Q: What surface of the target does this binder cover?

A: It covers a largely helical patch, rich in tyrosine and leucine, on a HigA family addiction module antitoxin from Lactiplantibacillus pentosus. All structures and outcomes here are computed, and none has experimental support.

Q: The target sequence is: MGKEIEYKDIIAFHPGGYIEELIAYLNITQAEFAQHVRLPTETISQIISGEASITLPMATKLADYTGISSQTWLNLQAKYDEKISEIENTSD

The starting binder, a nanobody, is: QLQLVESGGGLVQAGGSMRLSCAASGTDATFAMGWHRQAPGKQRELVAKILASEIDYDDSVKGRFTISRDNTKNTVYLQMNSLKVEDTAVYYCAARDIFLGLEEYWGQGTQVTVSS

Computed backbone of the complex, before any changes:
Amino acid sequence: MGKEIEYKDIIAFHPGGYIEELIAYLNITQAEFAQHVRLPTETISQIISGEASITLPMATKLADYTGISSQTWLNLQAKYDEKISEIENTSD
Amino acid sequence: QLQLVESGGGLVQAGGSMRLSCAASGTDATFAMGWHRQAPGKQRELVAKILASEIDYDDSVKGRFTISRDNTKNTVYLQMNSLKVEDTAVYYCAARDIFLGLEEYWGQGTQVTVSS
């Protein structure tokens, strides 16, 4: 599993991990994936590393290329954000 | 648990047309979808698939079959035109899901019979 943060049995998985798995399955580079989805390579790299969130415009472009709906990408991002908040709330 | 349900098969005369549908349920993250077929006594073979934005057809169906996908309904279609007796087979839907490690999953199949 790609970008995963765990604290006290709470797991936050950034949707960038799925993008990394797709790139490996397609046997292409991050730059090639970025070109296909029509986003800057740096943006794709930041999503994969968990440094950037998937926004609606990004989700639309991901859906156009991957066939995974924009709502699915946004839901994955929202779930990550919820788990991060939960981790922050349980920190001593 | 990804479930694939094919529909639209049946009996058709050579030269005719038929449209198959396959709906995926139990997931909202299918990545690749496609169709395979198995004629009696033969191995299952690829007919058409959509992988990312790329479409791939077996040479024997190019120009006659068209695959399309409705991502909002998680459904793939196969429009089959100019059908030949050689197209007679059980047609299987296949899909890959990002939540399930991109392993390929199969439907139960639908019979297409082309009579001369």
């Amino acid at each position: 599993m790609g970008k995963e943060i765990e604290y006290k049995d709470i797991i936050a998985f950034h949707p960038g991990g799925y993008i990394e798995e797709l790139i490996a399955y397609l046997n292409i580079t991050q730059a090639e994936f970025a070109q296909h989805v029509r986003l800057p390579t740096e943006t794709i790299s930041q999503i994969i590393s968990g440094e950037a969130s998937i926004t609606l415009p990004m989700a639309t472009k991901l859906a156009d290329y991957t066939g995974i709906s924009s709502q699915t990408w946004l839901n994955l991002q929202a779930k990550y954000d919820e788990k991060i908040s939960e981790i922050e709330n349980t920190s001593d | 648990q990804l479930q694939l349900v094919e529909s639209g098969g049946g009996l058709v005369q050579a030269g005719g047309s038929m449209r198959l549908s396959c709906a995926a349920s139990g997931t909202d993250a299918t990545f690749a979808m496609g169709w395979h077929r198995q004629a009696p006594g033969k191995q299952r073979e690829l007919v058409a698939k959509i992988l990312a934005s790329e479409i791939d057809y077996d040479d024997s169906v190019k120009g006659r079959f068209t695959i399309s996908r409705d991502n909002t309904k998680n459904t793939v279609y196969l429009q089959m035109n100019s059908l030949k007796v050689e197209d007679t087979a059980v047609y299987y839907c296949a899909a890959r899901d990002i939540f399930l490690g991109l392993e390929e999953y199969w439907g139960q199949g639908t019979q297409v019979t082309v009579s001369s």

How are they numbered?

A: Sequentially along each chain, with no antibody numbering scheme. Mutations are always in the binder, and each trial is compared with the incumbent, the best design so far.

Q: The first trial changes Asp28 to Thr in CDR1, where the aspartate's backbone hydrogen-bonds to target Thr72. Is predicted binding weaker or stronger?

A: Weaker. The variant cannot be placed reliably on the target. A backbone bond does not itself require aspartate, so that contact leaves the loss unexplained.

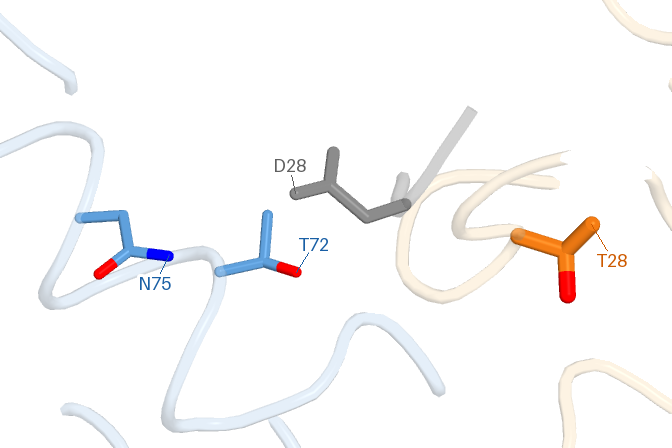
Asp28 to Thr is overlaid on the earlier pose near target Thr72 and Asn75, with the old side chain gray, the new one orange and target residues blue. Here and below, any dashes link polar atoms that lie close in one sampled model; a bond that most other predictions lack is treated as absent in the text.

Q: Phe31 in CDR1 rests against target Leu22, Tyr25, Leu26, Thr66 and Ile68. Is Phe31 to Glu predicted to bind worse than the incumbent?

A: Yes, worse. No dependable pose emerges, probably because a charged carboxylate is costly to bury among these mostly nonpolar side chains.

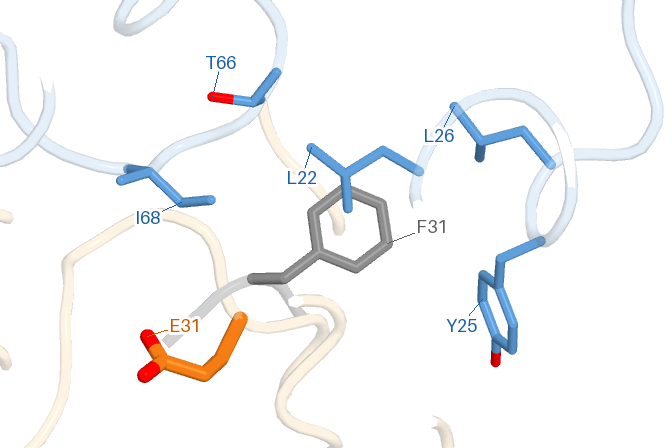
Phe31 to Glu is overlaid on the earlier pose among target Leu22, Tyr25, Leu26, Thr66 and Ile68.

Q: Should Phe31 to His, which puts a different ring at that same site, bind worse than the incumbent?

A: Yes, it is expected to bind worse, and its placement is uncertain. Histidine is smaller and more polar than phenylalanine, so it likely suits this greasy patch less well.

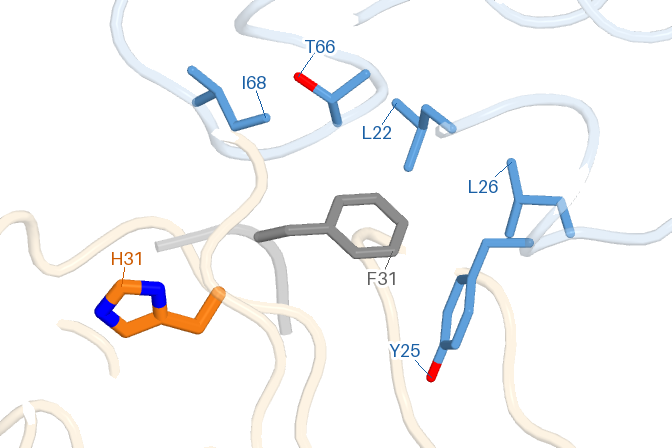
Phe31 to His is shown with target Leu22, Tyr25, Leu26, Thr66 and Ile68.

Q: In CDR3, Ile98 touches target Tyr18, Leu22 and Ile68. In which direction does Ile98 to Met push predicted binding?

A: Upward, and this variant becomes the incumbent. Methionine keeps those contacts and also reaches target Trp73, suggesting that a longer, flexible chain fits better. Binder Ser53 also gains a hydrogen bond to the backbone of target Tyr65, which may contribute.

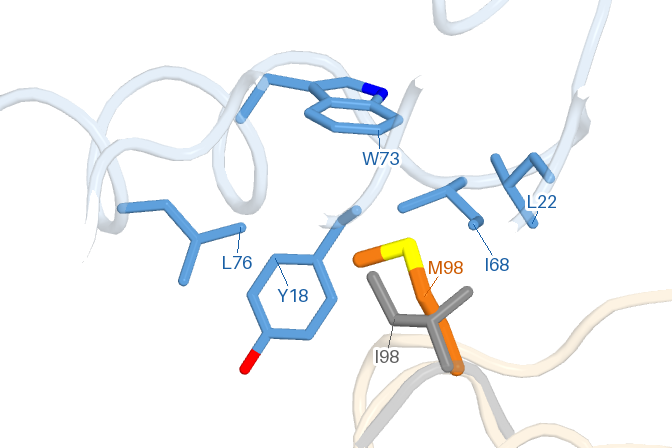
Ile98 to Met is shown with target Tyr18, Leu22, Ile68, Trp73 and Leu76.

Q: Arg96 in CDR3 lies against target Tyr25 and hydrogen-bonds to it. Does Arg96 to Trp enhance binding?

A: No, it greatly reduces predicted binding and leaves no trustworthy pose. A rigid indole probably cannot reproduce arginine's combination of a flexible stem and a charged, hydrogen-bonding tip.

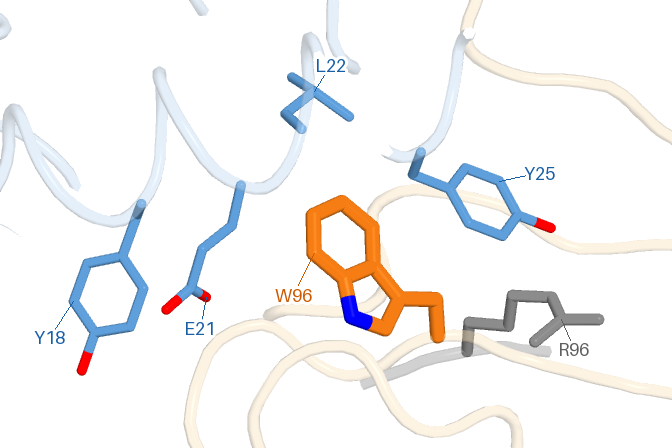
Arg96 to Trp is shown with target Tyr18, Glu21, Leu22 and Tyr25.

Q: Leu51 in CDR2 contacts target Tyr25 and Leu26. Is the binder weaker or stronger with Leu51 to Val?

A: Much stronger in the prediction, so Val51 joins Met98 in the incumbent. Valine touches only target Tyr25, and the backbone bond from binder Asp28 to target Thr72 disappears. These losses do not explain the gain, though a shorter side chain might let its neighbors settle more comfortably.

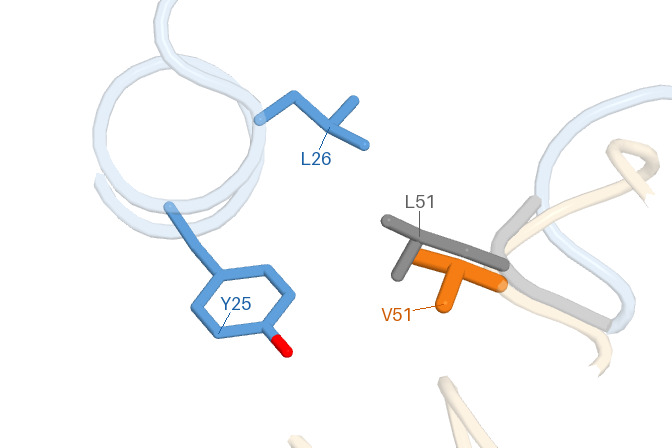
Leu51 to Val is shown with target Tyr25 and Leu26.

Q: Arg96 to Met replaces the arginine that bonds to and leans on target Tyr25. Is this variant worse than the new incumbent?

A: Yes, it is predicted to be far worse. Methionine still lies against the tyrosine but makes no hydrogen bond, which suggests that nonpolar contact alone is insufficient here.

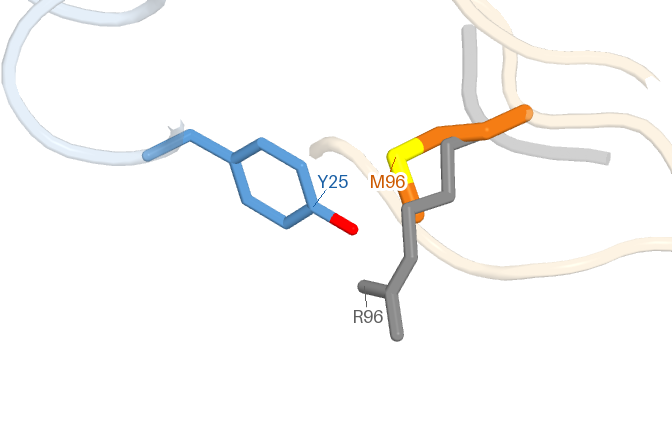
Arg96 to Met is shown beside target Tyr25.

Q: Ala52 in CDR2 sits against target Tyr65. Should we expect Ala52 to Tyr to bind worse than the incumbent?

A: Yes, the modelled binding is far worse. The new ring touches target Leu22, Leu26, Tyr65 and Thr66, and hydrogen-bonds to the backbone of that Leu22. However, binder Phe31 loses target Leu26 and Thr66, and binder Leu102 loses target Leu22. The tyrosine seems to win its contacts by displacing better-fitting neighbors.

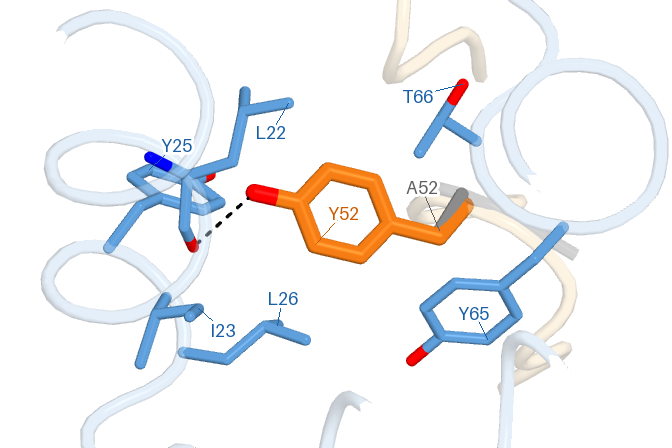
Ala52 to Tyr is shown with target Leu22, Ile23, Tyr25, Leu26, Tyr65 and Thr66.

Q: Arg96 to Trp comes up again, now alongside Val51, with the arginine still bonded to target Tyr25. Which way does it push binding?

A: Sharply downward, by the prediction. Tryptophan does rest on the tyrosine here, but ring contact apparently cannot make up for the missing hydrogen bond and charge.

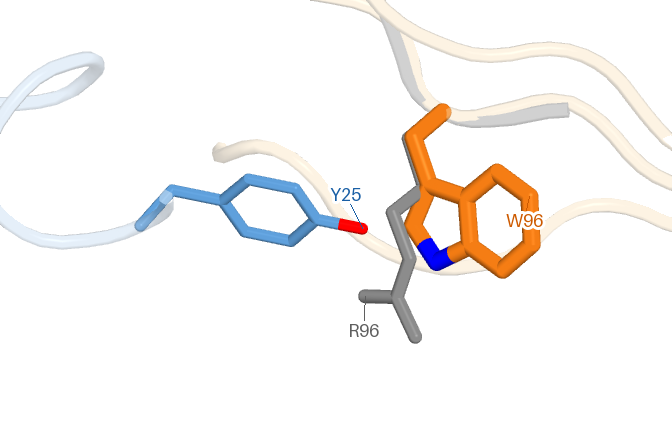
Arg96 to Trp is shown beside target Tyr25.

Q: In CDR2, the Ser53 side chain hydrogen-bonds to the backbone of target Asp64 and Tyr65. The serine also touches that Tyr65 and shares a backbone-to-backbone bond with it. Does Ser53 to Met enhance binding?

A: No, it reduces predicted binding. Methionine retains the contact and the backbone-to-backbone bond but loses the hydroxyl's bonds. Its long, flexible chain may offer little in return.

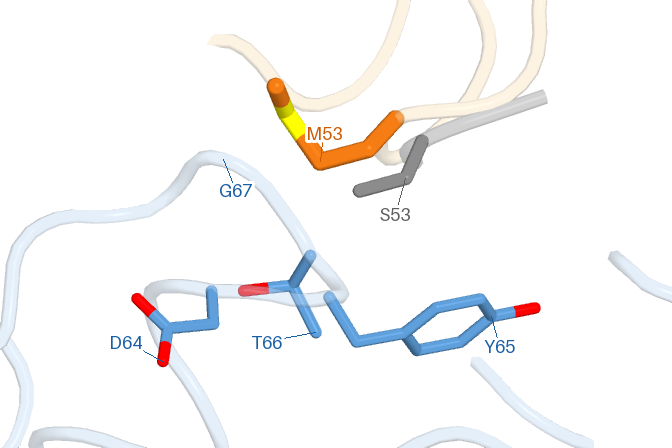
Ser53 to Met is shown with target Asp64, Tyr65, Thr66 and Gly67.

Q: Ser53 to Val also removes the hydroxyl that bonds to target Asp64 and Tyr65. Weaker or stronger?

A: Neither: predicted binding is about the same, and the incumbent keeps serine. Valine preserves the backbone-to-backbone bond and the contact with target Tyr65, so the hydroxyl appears dispensable given a suitable replacement.

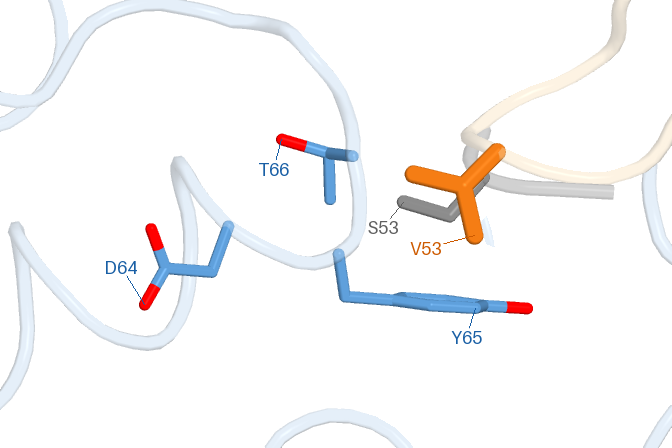
Ser53 to Val is shown with target Asp64, Tyr65 and Thr66.

Q: Is Ser53 to Ile, against that same stretch of target backbone, worse than the incumbent?

A: No, it is computed to be roughly equivalent, and serine stays. Isoleucine keeps the same interactions as valine. Both branch close to the backbone, which may offset the lost hydroxyl in a way methionine cannot.

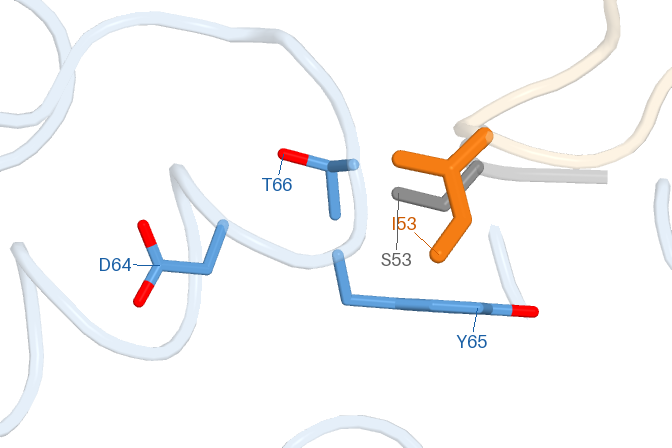
Ser53 to Ile is shown with target Asp64, Tyr65 and Thr66.

Q: And should Ser53 to Phe, again replacing the serine bonded to target Asp64 and Tyr65, bind worse than the incumbent?

A: Yes, it is expected to bind far worse. There is no reliable pose to inspect, but a large, rigid ring may not fit so close to the target's backbone.

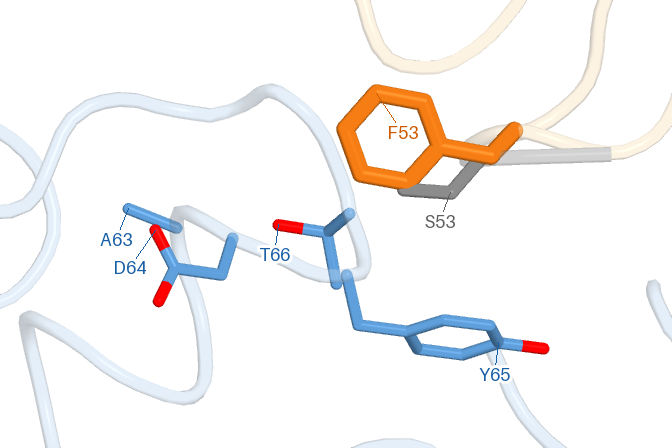
Ser53 to Phe is shown with target Ala63, Asp64, Tyr65 and Thr66.

Q: Thr30 in CDR1 only grazes target Gly67 and Ile68. In which direction does Thr30 to Ile move binding?

A: Upward in the prediction, so Ile30 is carried forward with Val51 and Met98. Isoleucine merely brushes target Thr66, Gly67 and Ile68, but binder Asp28 regains its backbone bond to target Thr72. The benefit may therefore be indirect, through the way CDR1 sits.

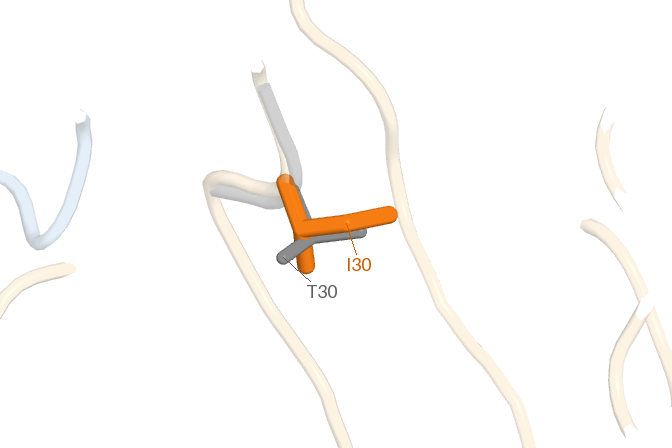
Thr30 to Ile is shown with no target residue close enough to be drawn.

Q: Phe31 still nestles among target Leu22, Tyr25, Leu26, Thr66 and Ile68. Does Phe31 to Tyr enhance binding?

A: No, it greatly reduces predicted binding. Tyrosine loses target Leu26 and Thr66, binder Met98 loses target Leu22, and binder Leu102 loses target Leu22 and Tyr25. Binder Val51 and Ala52 gain contact with target Leu26 and Thr66 respectively, and binder Glu54 hydrogen-bonds to target Tyr65. Making room for the added hydroxyl seems to shift the interface into a poorer arrangement.

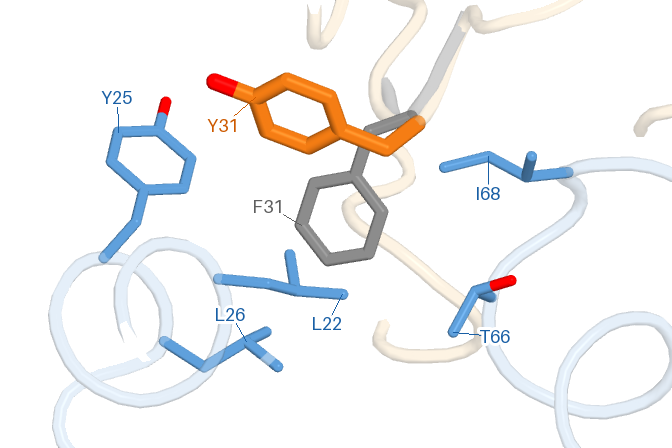
Phe31 to Tyr is shown with target Leu22, Tyr25, Leu26, Thr66 and Ile68.

Q: With Ile30 in place, Arg96 still touches and bonds to target Tyr25. Is Arg96 to Trp weaker or stronger in this setting?

A: Much weaker, according to the prediction. Tryptophan again meets the tyrosine without a hydrogen bond, so the penalty seems to belong to the substitution itself.

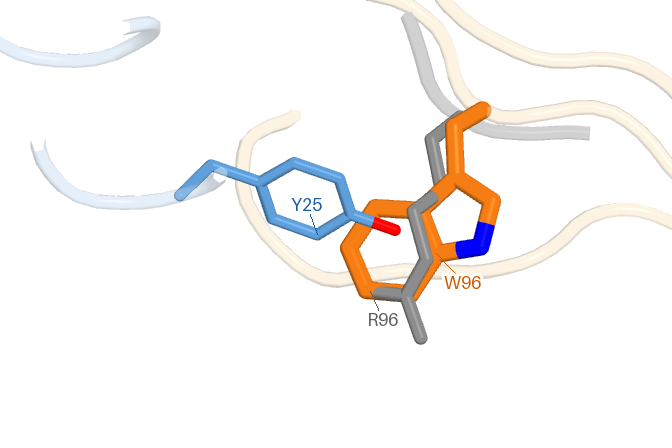
Arg96 to Trp is shown next to target Tyr25.

Q: Arg96 to Lys keeps a positive charge where arginine bonds to target Tyr25. Is it worse than the incumbent?

A: Yes, predicted binding is far worse. Lysine touches the tyrosine but forms no hydrogen bond. Target Leu26 and Thr66 pass from binder Phe31 to binder Val51 and Ala52 respectively, binder Leu102 loses target Leu22, and binder Glu54 gains a bond to target Tyr65. Arginine's broad guanidinium group probably supplies a geometry that charge alone cannot.

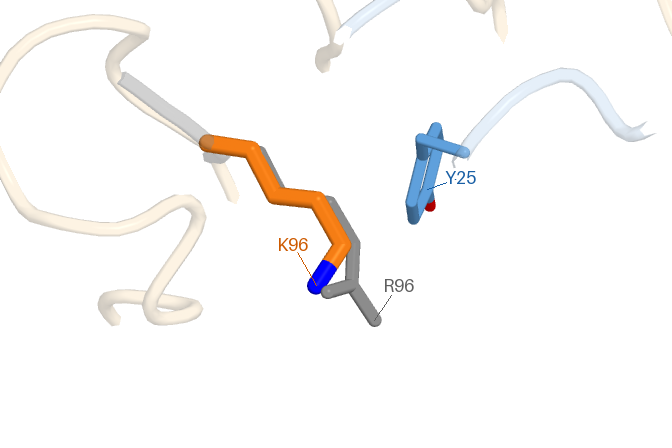
Arg96 to Lys is shown beside target Tyr25.

Q: Which design ranks best overall?

A: The one combining Thr30 to Ile, Leu51 to Val and Ile98 to Met. It is predicted to bind far better than the start, with a confidently modelled interface.

Its sequence is: QLQLVESGGGLVQAGGSMRLSCAASGTDAIFAMGWHRQAPGKQRELVAKIVASEIDYDDSVKGRFTISRDNTKNTVYLQMNSLKVEDTAVYYCAARDMFLGLEEYWGQGTQVTVSS

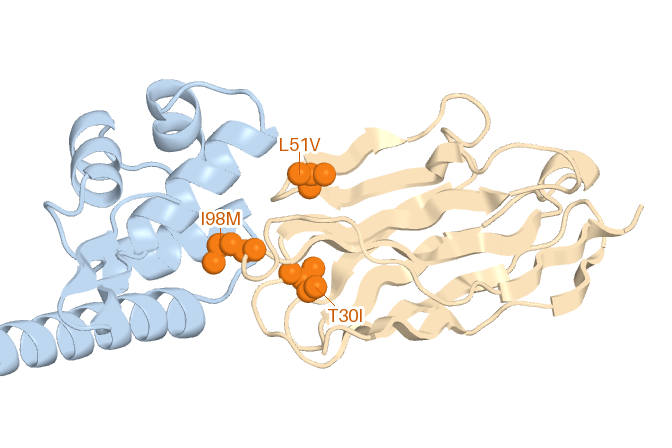
The whole final complex is shown with the target pale blue, the binder pale orange and the side chains that differ from the start as orange spheres.

Q: What does this target want from a binder?

A: The predictions favor a closely fitted nonpolar center. Binder Phe31 covers the patch around target Leu22, Leu26 and Ile68, while a flexible Met98 reaches target Trp73. Beside them, binder Arg96 hydrogen-bonds to target Tyr25. Binder Phe99 meets target Tyr18, Thr72 and Leu76, and binder Leu102 meets target Leu22 and Tyr25, though no trial varies either.

In CDR1, the predictions prefer aspartate at 28 and isoleucine at 30 over threonine. In CDR2, they favor compact side chains: valine at 51, alanine at 52, and serine, valine or isoleucine at 53. They disfavor added polarity at 31, tyrosine at 52, methionine or phenylalanine at 53, and every replacement tried for Arg96, even lysine.